Biochemist: The target is an Mce-associated membrane protein from Intrasporangiaceae, with this sequence: MVSRYYRDSVQGLYDPAKTNPSFFEASSIGSALVDNVNALNAAKAQKARLTGETKLKSVQHVDTDLAKDLKASPPTVPVVTFLVCYDVTGVNVLDRSGKSIVPTSRKATGLRLLGVVNYEYPSPDGWRVAYVQPKADKC

The starting minibinder is: MKRKTISLRFAGLNIEAEVEEDEETGEIRVKKMRYKPDDSDEWEEEEIDTDEFLLFLILVKLFPF

A model of the two together, with the target as the first chain:
């Protein structure tokens, strides 16, 4: 799921005018989905687009909590947490004139904590990235 | 016109922007922005160019800072 989330997050913005926001629902839910849709809407409004791919340098399992109680308030759902080192060297953002707007000072890699949830547990097809927390630490 | 708040966290700041979207054209206009450091309970309002904010949203989603 982590790899699919990063692929979809970039691929969905290759041609933003043609992307339906529901495209991101296969790999994201909650605030992670909202973040994807906000970026898509911004890209549509700016007529910006992406090229390239994000590469995953490492995916470290941090925690697993399979507790499920959909009757709880708020509902408890299974969560698996990962620390992800990602590399954006190959990702470009082009404005409406085709000019790159990526800052020359951009970092090549970053570290993020991803929470992956499953409202349909134990179905293996129910996993979605629900939240993404940037980390200041280096990979 | 559809009105919503975009919330994000960047560089130790909590950032909120009020935006209006024209549902027919897809145009977005940022009405106002405010921010609050994590260790503060006071928000500061600031005006921001719509184009700059929207490009910022795209960049912070994708890249580490």
């Amino acid at each position: 799921m982590v790899s699919r989330y990063y692929r979809d997050s970039v691929q969905g913005l290759y041609d933003p005018a043609k992307t339906n926001p529901s495209f991101f629902e296969a790999s994201s839910i909650g605030s992670a989905l909202v973040d994807n849709v906000n970026a898509l809407n911004a890209a549509k409004a700016q007529k910006a687009r992406l090229t390239g791919e994000t590469k995953l340098k490492s995916v470290q399992h941090v925690d697993t909590d399979l507790a499920k109680d959909l009757k709880a308030s708020p509902p408890t759902v299974p969560v698996v947490t990962f620390l992800v080192c990602y590399d954006v060297t190959g990702v470009n953002v082009l404005d409406r004139s085709g000019k790159s707007i990526v800052p020359t000072s951009r970092k090549a890699t970053g570290l993020r904590l991803l929470g992956v949830v499953n409202y349909e547990y134990p179905s293996p097809d129910g996993w979605r990235v629900a939240y993404v927390q940037p980390k200041a630490d280096k990979c | 016109m559809k009105r919503k708040t975009i919330s994000l966290r960047f560089a130790g700041l909590n950032i909120e922007a009020e935006v209006e979207e024209d549902e027919e054209t897809g145009e977005i206009r940022v009405k106002k922005m405010r921010y609050k450091p994590d260790d503060s309970d006071e928000w500061e309002e600031e005006e921001i160019d719509t184009d700059e904010f929207l490009l910022f949203l795209i960049l912070v989603k994708l890249f580490p800072f």

Structural biologist: All the structures and outcomes here come from computation, and none is an experimental measurement.

Biochemist: What does L62->I do in the binder's helix?

Structural biologist: It ranks higher than the starting design and becomes the reference. Leucine and isoleucine both pack against target L50, so the contacts don't explain the gain. The β-branched shape may simply fit this hydrophobic spot better.

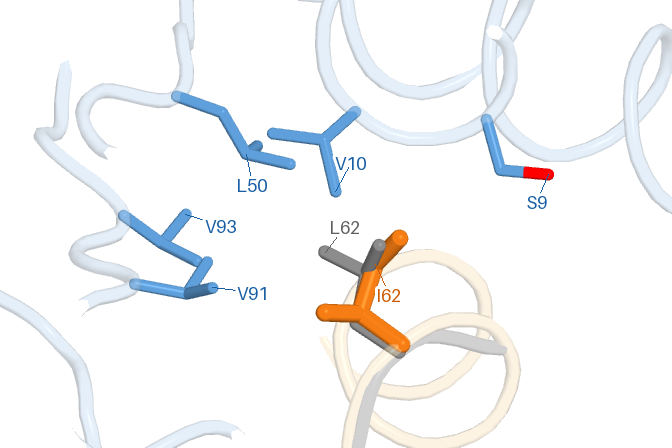
L62->I near target L50, V91 and V93, with the old side chain gray, the new one orange and target residues blue. Dashes in these pictures mark polar contacts in a single prediction; the text follows the consensus of the predictions, so the two can differ.

Biochemist: And I28->H, in the third strand?

Structural biologist: The ranking is about the same, so the reference stays. I28 rests on target N41 and A45, while histidine finds no steady partner. Binder I6 and L57 also lose contacts, but binder F10 settles against target D35 and N38, and A11 makes a backbone hydrogen bond to D35. These changes may offset each other.

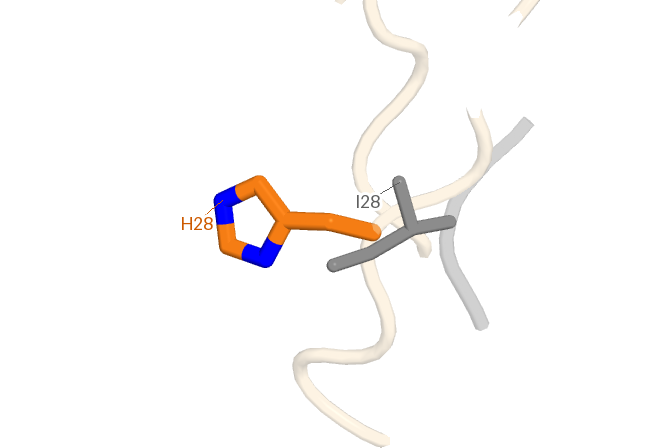
I28->H, with the old binder laid onto the new pose and no target residue close enough to draw.

Biochemist: What about L59->M in the helix?

Structural biologist: Predicted stability hardly changes, and leucine stays. It packs on target P103, whereas the flexible methionine reaches V93 and I101. One hydrophobic contact seems to serve as well as another here.

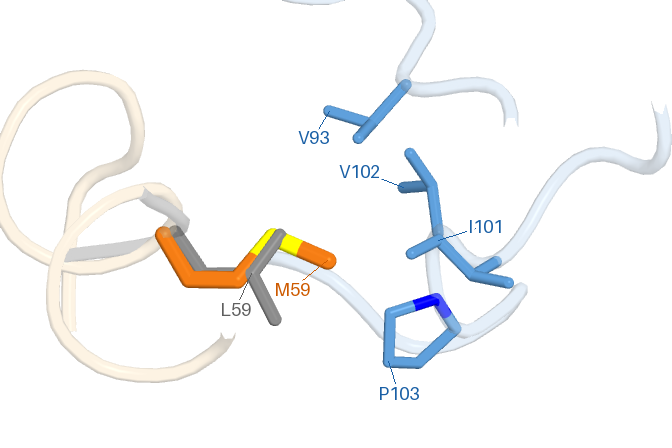
L59->M beside target V93, I101, V102 and P103.

Biochemist: A turn earlier in the helix, how does L55->E fare?

Structural biologist: This variant is expected to be a much weaker binder and is dropped. L55 lies against target Q46 and I101, but with glutamate the complex has no reliable predicted arrangement. A charge is probably a poor replacement for that nonpolar surface, especially near the target's acidic D95.

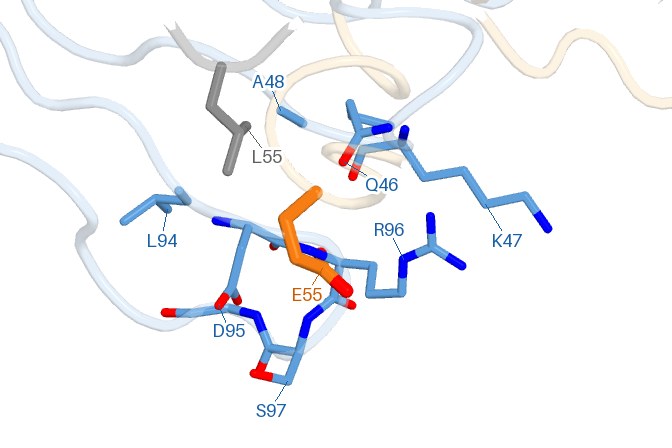
L55->E laid onto the earlier design's pose, near target Q46, A48, D95 and R96.

Biochemist: Suppose L55->Y is combined with P37->L in the third strand.

Structural biologist: The pair is predicted to stabilize the complex, and both mutations enter the reference. Tyrosine keeps the contacts with target Q46 and I101, while leucine reaches target P134, where proline had no steady contact. Binder F10 and A11 engage target D35 as I6 and I28 disengage. Extra hydrophobic packing could explain the gain, but neither mutation can be credited alone.

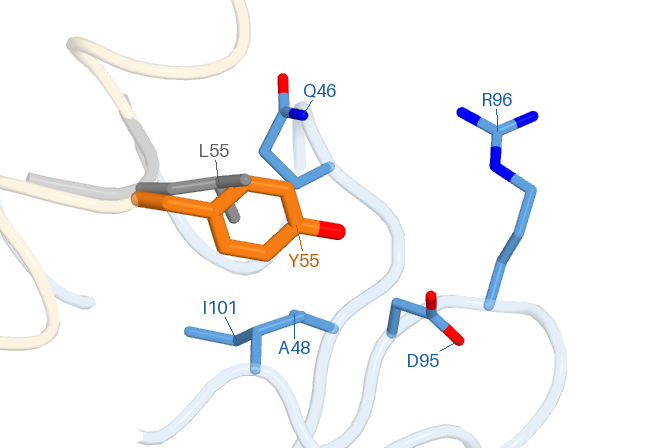
L55->Y among target Q46, A48, D95, R96 and I101.

Biochemist: What happens with F10->Q and A11->Y, where the first strand runs into a loop?

Structural biologist: The variant ranks lower, so neither is kept. Glutamine replaces F10's packing with hydrogen bonds to target N38 and the D35 backbone. Tyrosine keeps the backbone bond to D35, adds bonds to D35 and N36, and packs on D35 and A39. Meanwhile, binder K61 loses its bonds to target Y5 and the S9 side chain, reaching the S9 backbone instead. The new polar contacts may not repay that disturbance and the cost of shedding water.

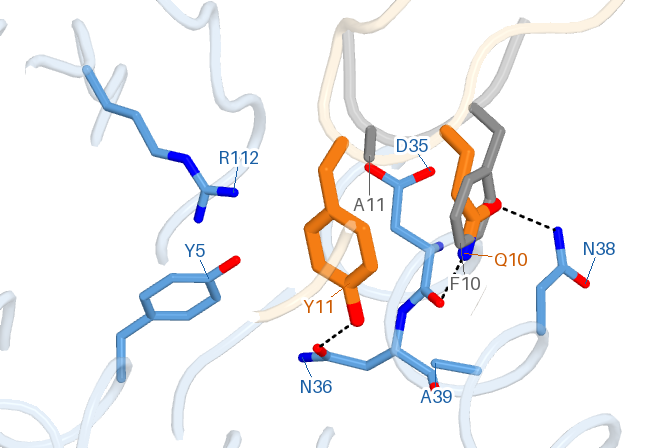
F10->Q and A11->Y near target Y5, D35, N36, N38 and A39.

Biochemist: Back in the helix, what about I58->F with I62->S?

Structural biologist: They are predicted to destabilize the complex severely, and both are discarded. In the reference, I58 packs on target A42, A43 and V93, and I62 on target L50. The variant cannot be placed with confidence, so its contacts are unknown. The ring might crowd the site, or serine might leave a hydrophobic gap.

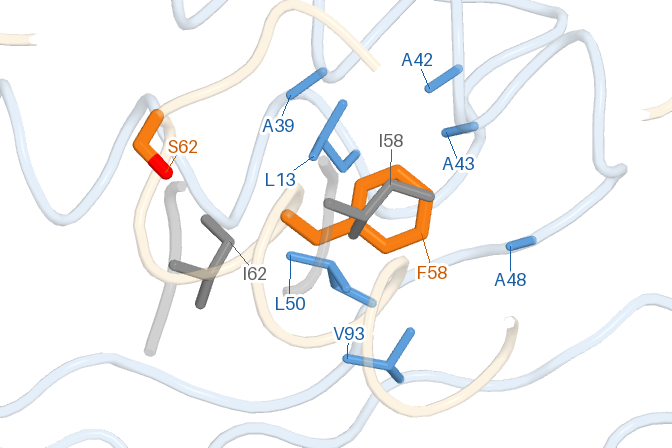
I58->F and I62->S near target L13, A42, A43, L50 and V93.

Biochemist: How about F63->H, just past the helix?

Structural biologist: A weaker binder is expected, so phenylalanine stays. It packs among target V88, V91, V93, V102 and R106. Histidine holds on to V88 and R106 and hydrogen-bonds to the arginine, but loses the other valines. Despite a few new contacts elsewhere, a polar ring seems ill suited to this greasy pocket.

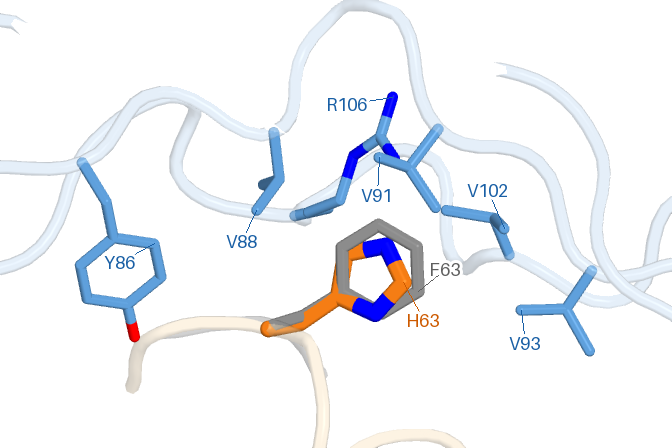
F63->H among target V88, V91, V93, V102 and R106.

Biochemist: And L54->N, early in the helix?

Structural biologist: It ranks about level with the reference and isn't adopted. Asparagine lies against target A42 and Q46 just as leucine does, suggesting that this position tolerates a polar side chain of similar size.

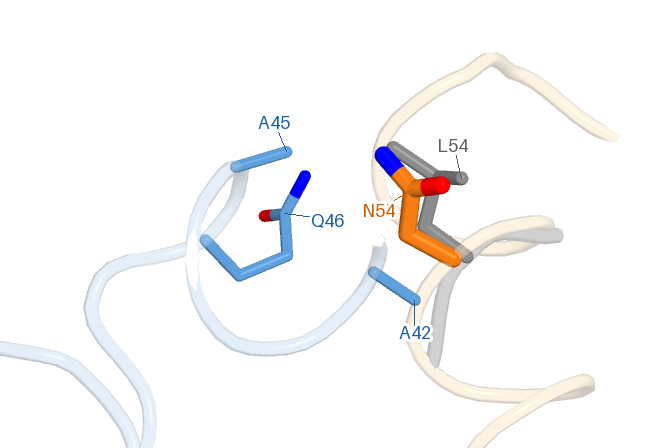
L54->N beside target A42, A45 and Q46.

Biochemist: What does I58->F do by itself?

Structural biologist: It ranks far lower, and isoleucine remains. The ring keeps target A43 and V93, loses A42, and reaches L13, A48 and L50. However, binder L54 comes off target A42, and L59 off target I101 and V102. The extra bulk probably pushes the helix out of its seat. This mutation suffices for a large loss, so the earlier pair says little about serine at 62.

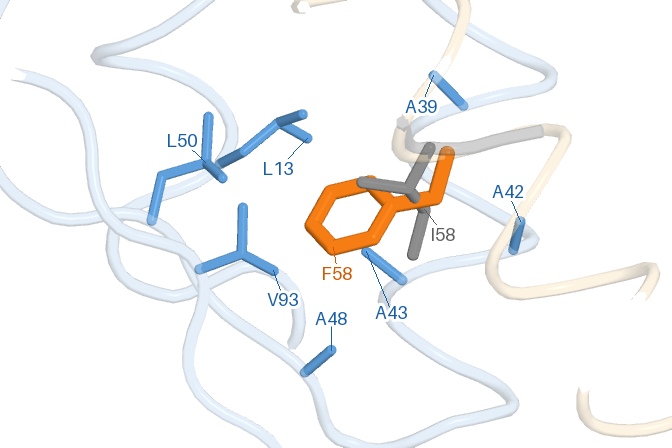
I58->F among target L13, A42, A43, A48, L50 and V93.

Biochemist: What comes of F10->R together with P64->Y in the binder's tail?

Structural biologist: That variant is expected to be a far weaker binder and is set aside. Arginine keeps target N38 but loses D35, forming no salt bridge. P64 nestles against target Y86, V88, K107, T109 and G110, of which tyrosine retains only K107 and G110. Binder L54, I58 and L59 shed contacts too. Losing proline's compact, rigid ring is a plausible cause, though the two effects aren't separated.

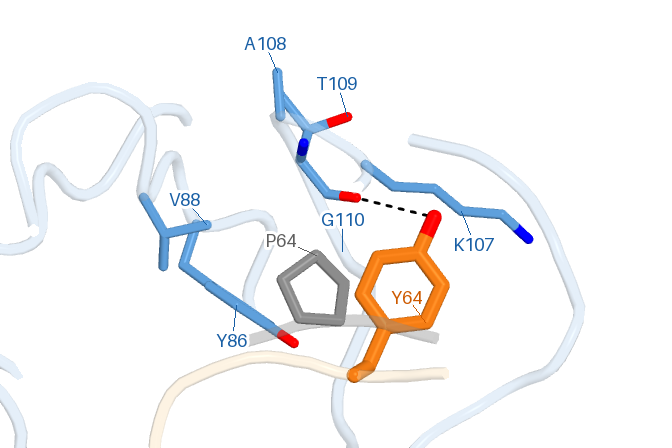
P64->Y near target Y86, V88, K107, T109 and G110.

Biochemist: Does D51->N in the helix change anything?

Structural biologist: Predicted stability is essentially unchanged, and aspartate stays. In this pose either side chain only grazes target Q46, so the charge seems to matter little.

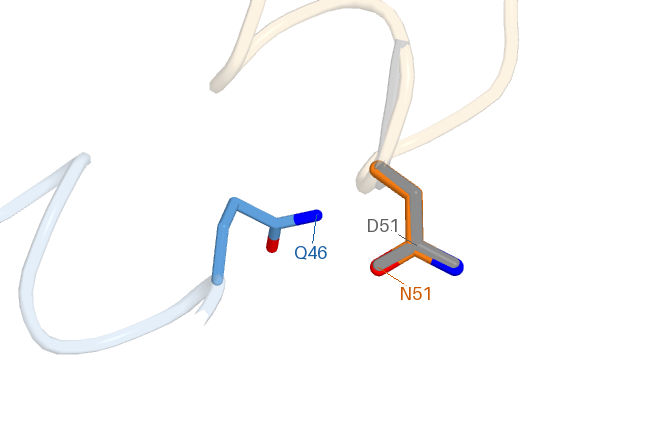
D51->N beside target Q46.

Biochemist: How do the loop mutations D39->N and F63->L fare together?

Structural biologist: The ranking barely moves, and neither is carried forward. D39 only brushes target K135, and asparagine has no steady contact. Leucine keeps target V88 and V102 but loses V91, V93 and R106, while binder L59 picks up target V93 and I62 reaches target L13. Compared with histidine, this suggests that hydrophobicity matters more than a ring at 63, although the second mutation clouds the comparison.

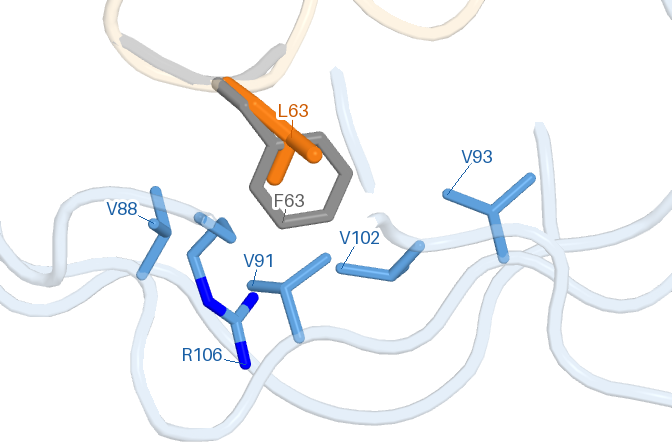
F63->L among target V88, V91, V93, V102 and R106.

Biochemist: What about Y55->D and K61->A, both in the helix?

Structural biologist: Together they are predicted to destabilize the complex greatly, so the reference stands. Aspartate still touches target I101 and hydrogen-bonds to Q46, but lacks tyrosine's broad surface. K61 hydrogen-bonds to target Y5, S9 and N36, packs along D35, N36 and A39, and bonds through its backbone to R112. Alanine merely skims A39 and R112. Losing that network is probably costly, but glutamate at 55 fared badly alone, so either mutation could be responsible.

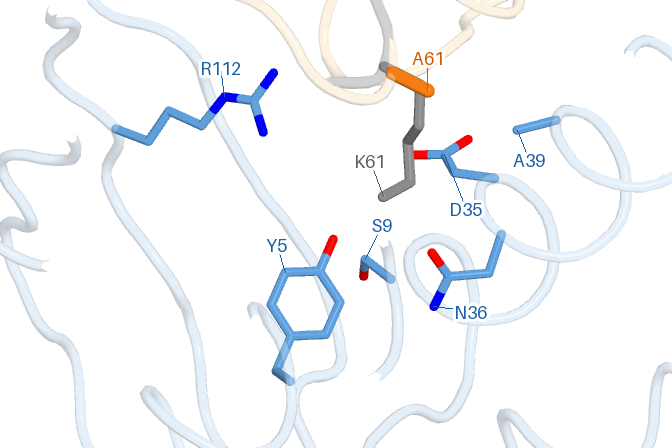
K61->A near target Y5, S9, D35, N36, A39 and R112.

Biochemist: And F65->L, at the binder's C-terminus?

Structural biologist: This one is expected to be a stronger binder and becomes the reference. Both residues make the same backbone hydrogen bond to target K107, and neither side chain has a steady partner, so the contacts leave the gain unexplained.

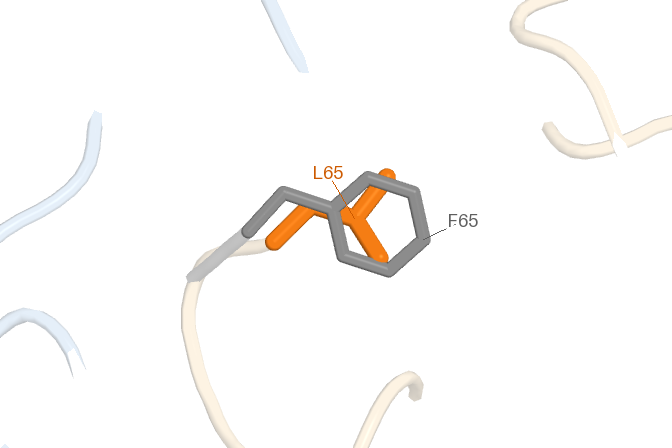
F65->L, with no target residue close enough to draw.

Biochemist: What does D39->E do in its loop?

Structural biologist: It ranks much the same, and aspartate is retained. In the current reference, D39 forms a salt bridge with target K135. The longer glutamate loses it, while binder R9 and G12 gain hydrogen bonds to target Q133. Either those compensate or the bridge is worth little.

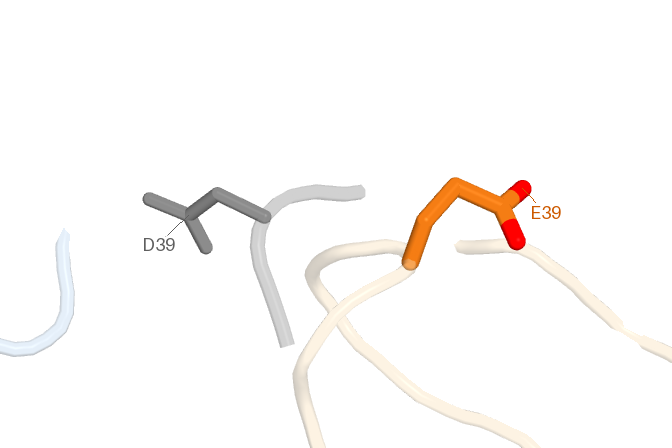
D39->E, with the old binder laid onto the new pose and no target residue close enough to draw.

Biochemist: How about F10->I in the first strand?

Structural biologist: Predicted binding is about as strong as before, and the reference is unchanged. Isoleucine packs on target D35 but no longer on N38, and binder D39, Y55 and L59 each give up some contact. An aromatic ring appears dispensable here.

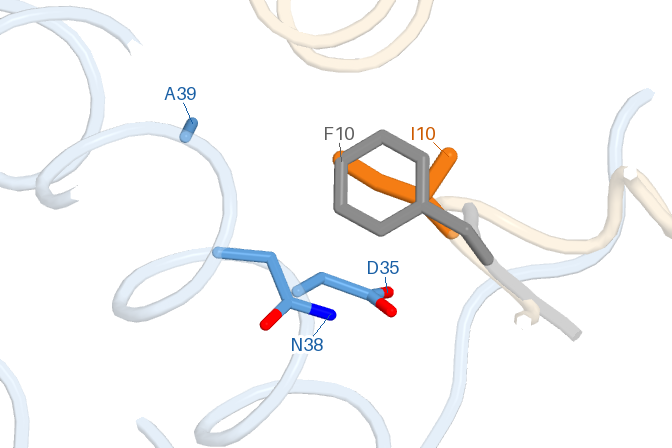
F10->I beside target D35, N38 and A39.

Biochemist: And I28->L in the third strand, with S40->D in a loop?

Structural biologist: They make no appreciable difference to the ranking and aren't kept. Neither position touches the target steadily, before or after. Binder D39 again loses its salt bridge to target K135, which suggests that the bridge contributes little.

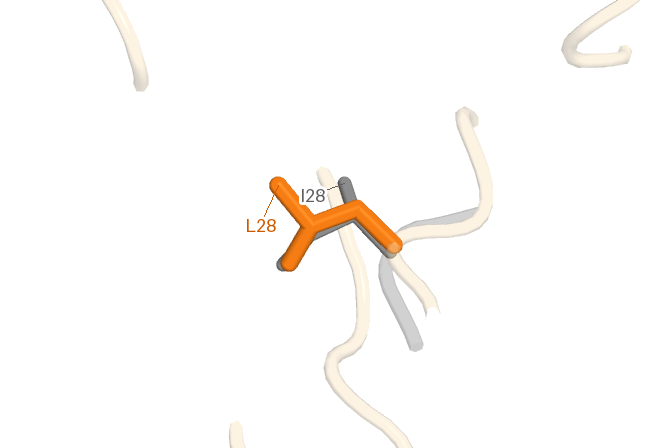
I28->L, with no target residue close enough to draw.

Biochemist: Which design is best overall?

Structural biologist: The one carrying P37->L, L55->Y, L62->I and F65->L. It ranks far higher than the start, and its interface is predicted with confidence. Its sequence is: MKRKTISLRFAGLNIEAEVEEDEETGEIRVKKMRYKLDDSDEWEEEEIDTDEFLYFLILVKIFPL

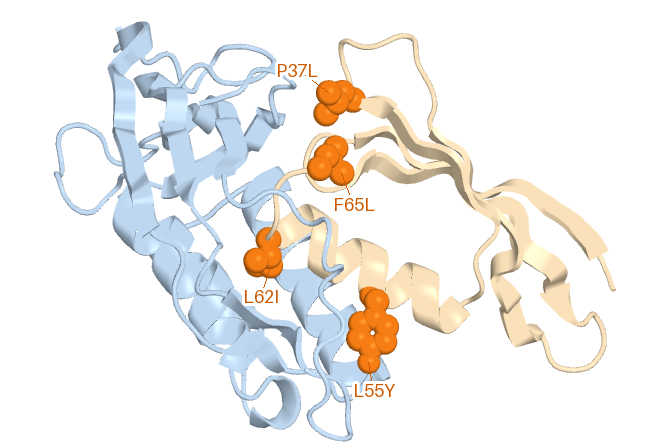
The whole final complex, with the target pale blue, the binder pale orange and side chains that differ from the start as orange spheres.

Biochemist: So what does this target want from a binder?

Structural biologist: The predictions favor a closely fitting, mostly hydrophobic helix and tail. On the binder, that means isoleucine at 58 against target A42, A43 and V93, isoleucine at 62 against target L50, and phenylalanine or perhaps leucine at 63 among the target's valines. Position 55 suits a large uncharged residue over target Q46 and I101, and 59 takes leucine or methionine.

Lysine at 61, with its hydrogen bonds to target Y5, S9 and N36, and proline at 64, against target Y86 and V88, look worth preserving, though each was changed only in a pair. Leucine is favored at 65, and at 37 in combination with Y55. Binder positions 28, 39, 40, 51 and 54 tolerate the changes tried, and 10 accepts isoleucine.

The predictions argue against an acid at 55, a bulky ring at 58 and a polar ring at 63, and against adding hydrogen bonds at the expense of existing packing and the K61 network.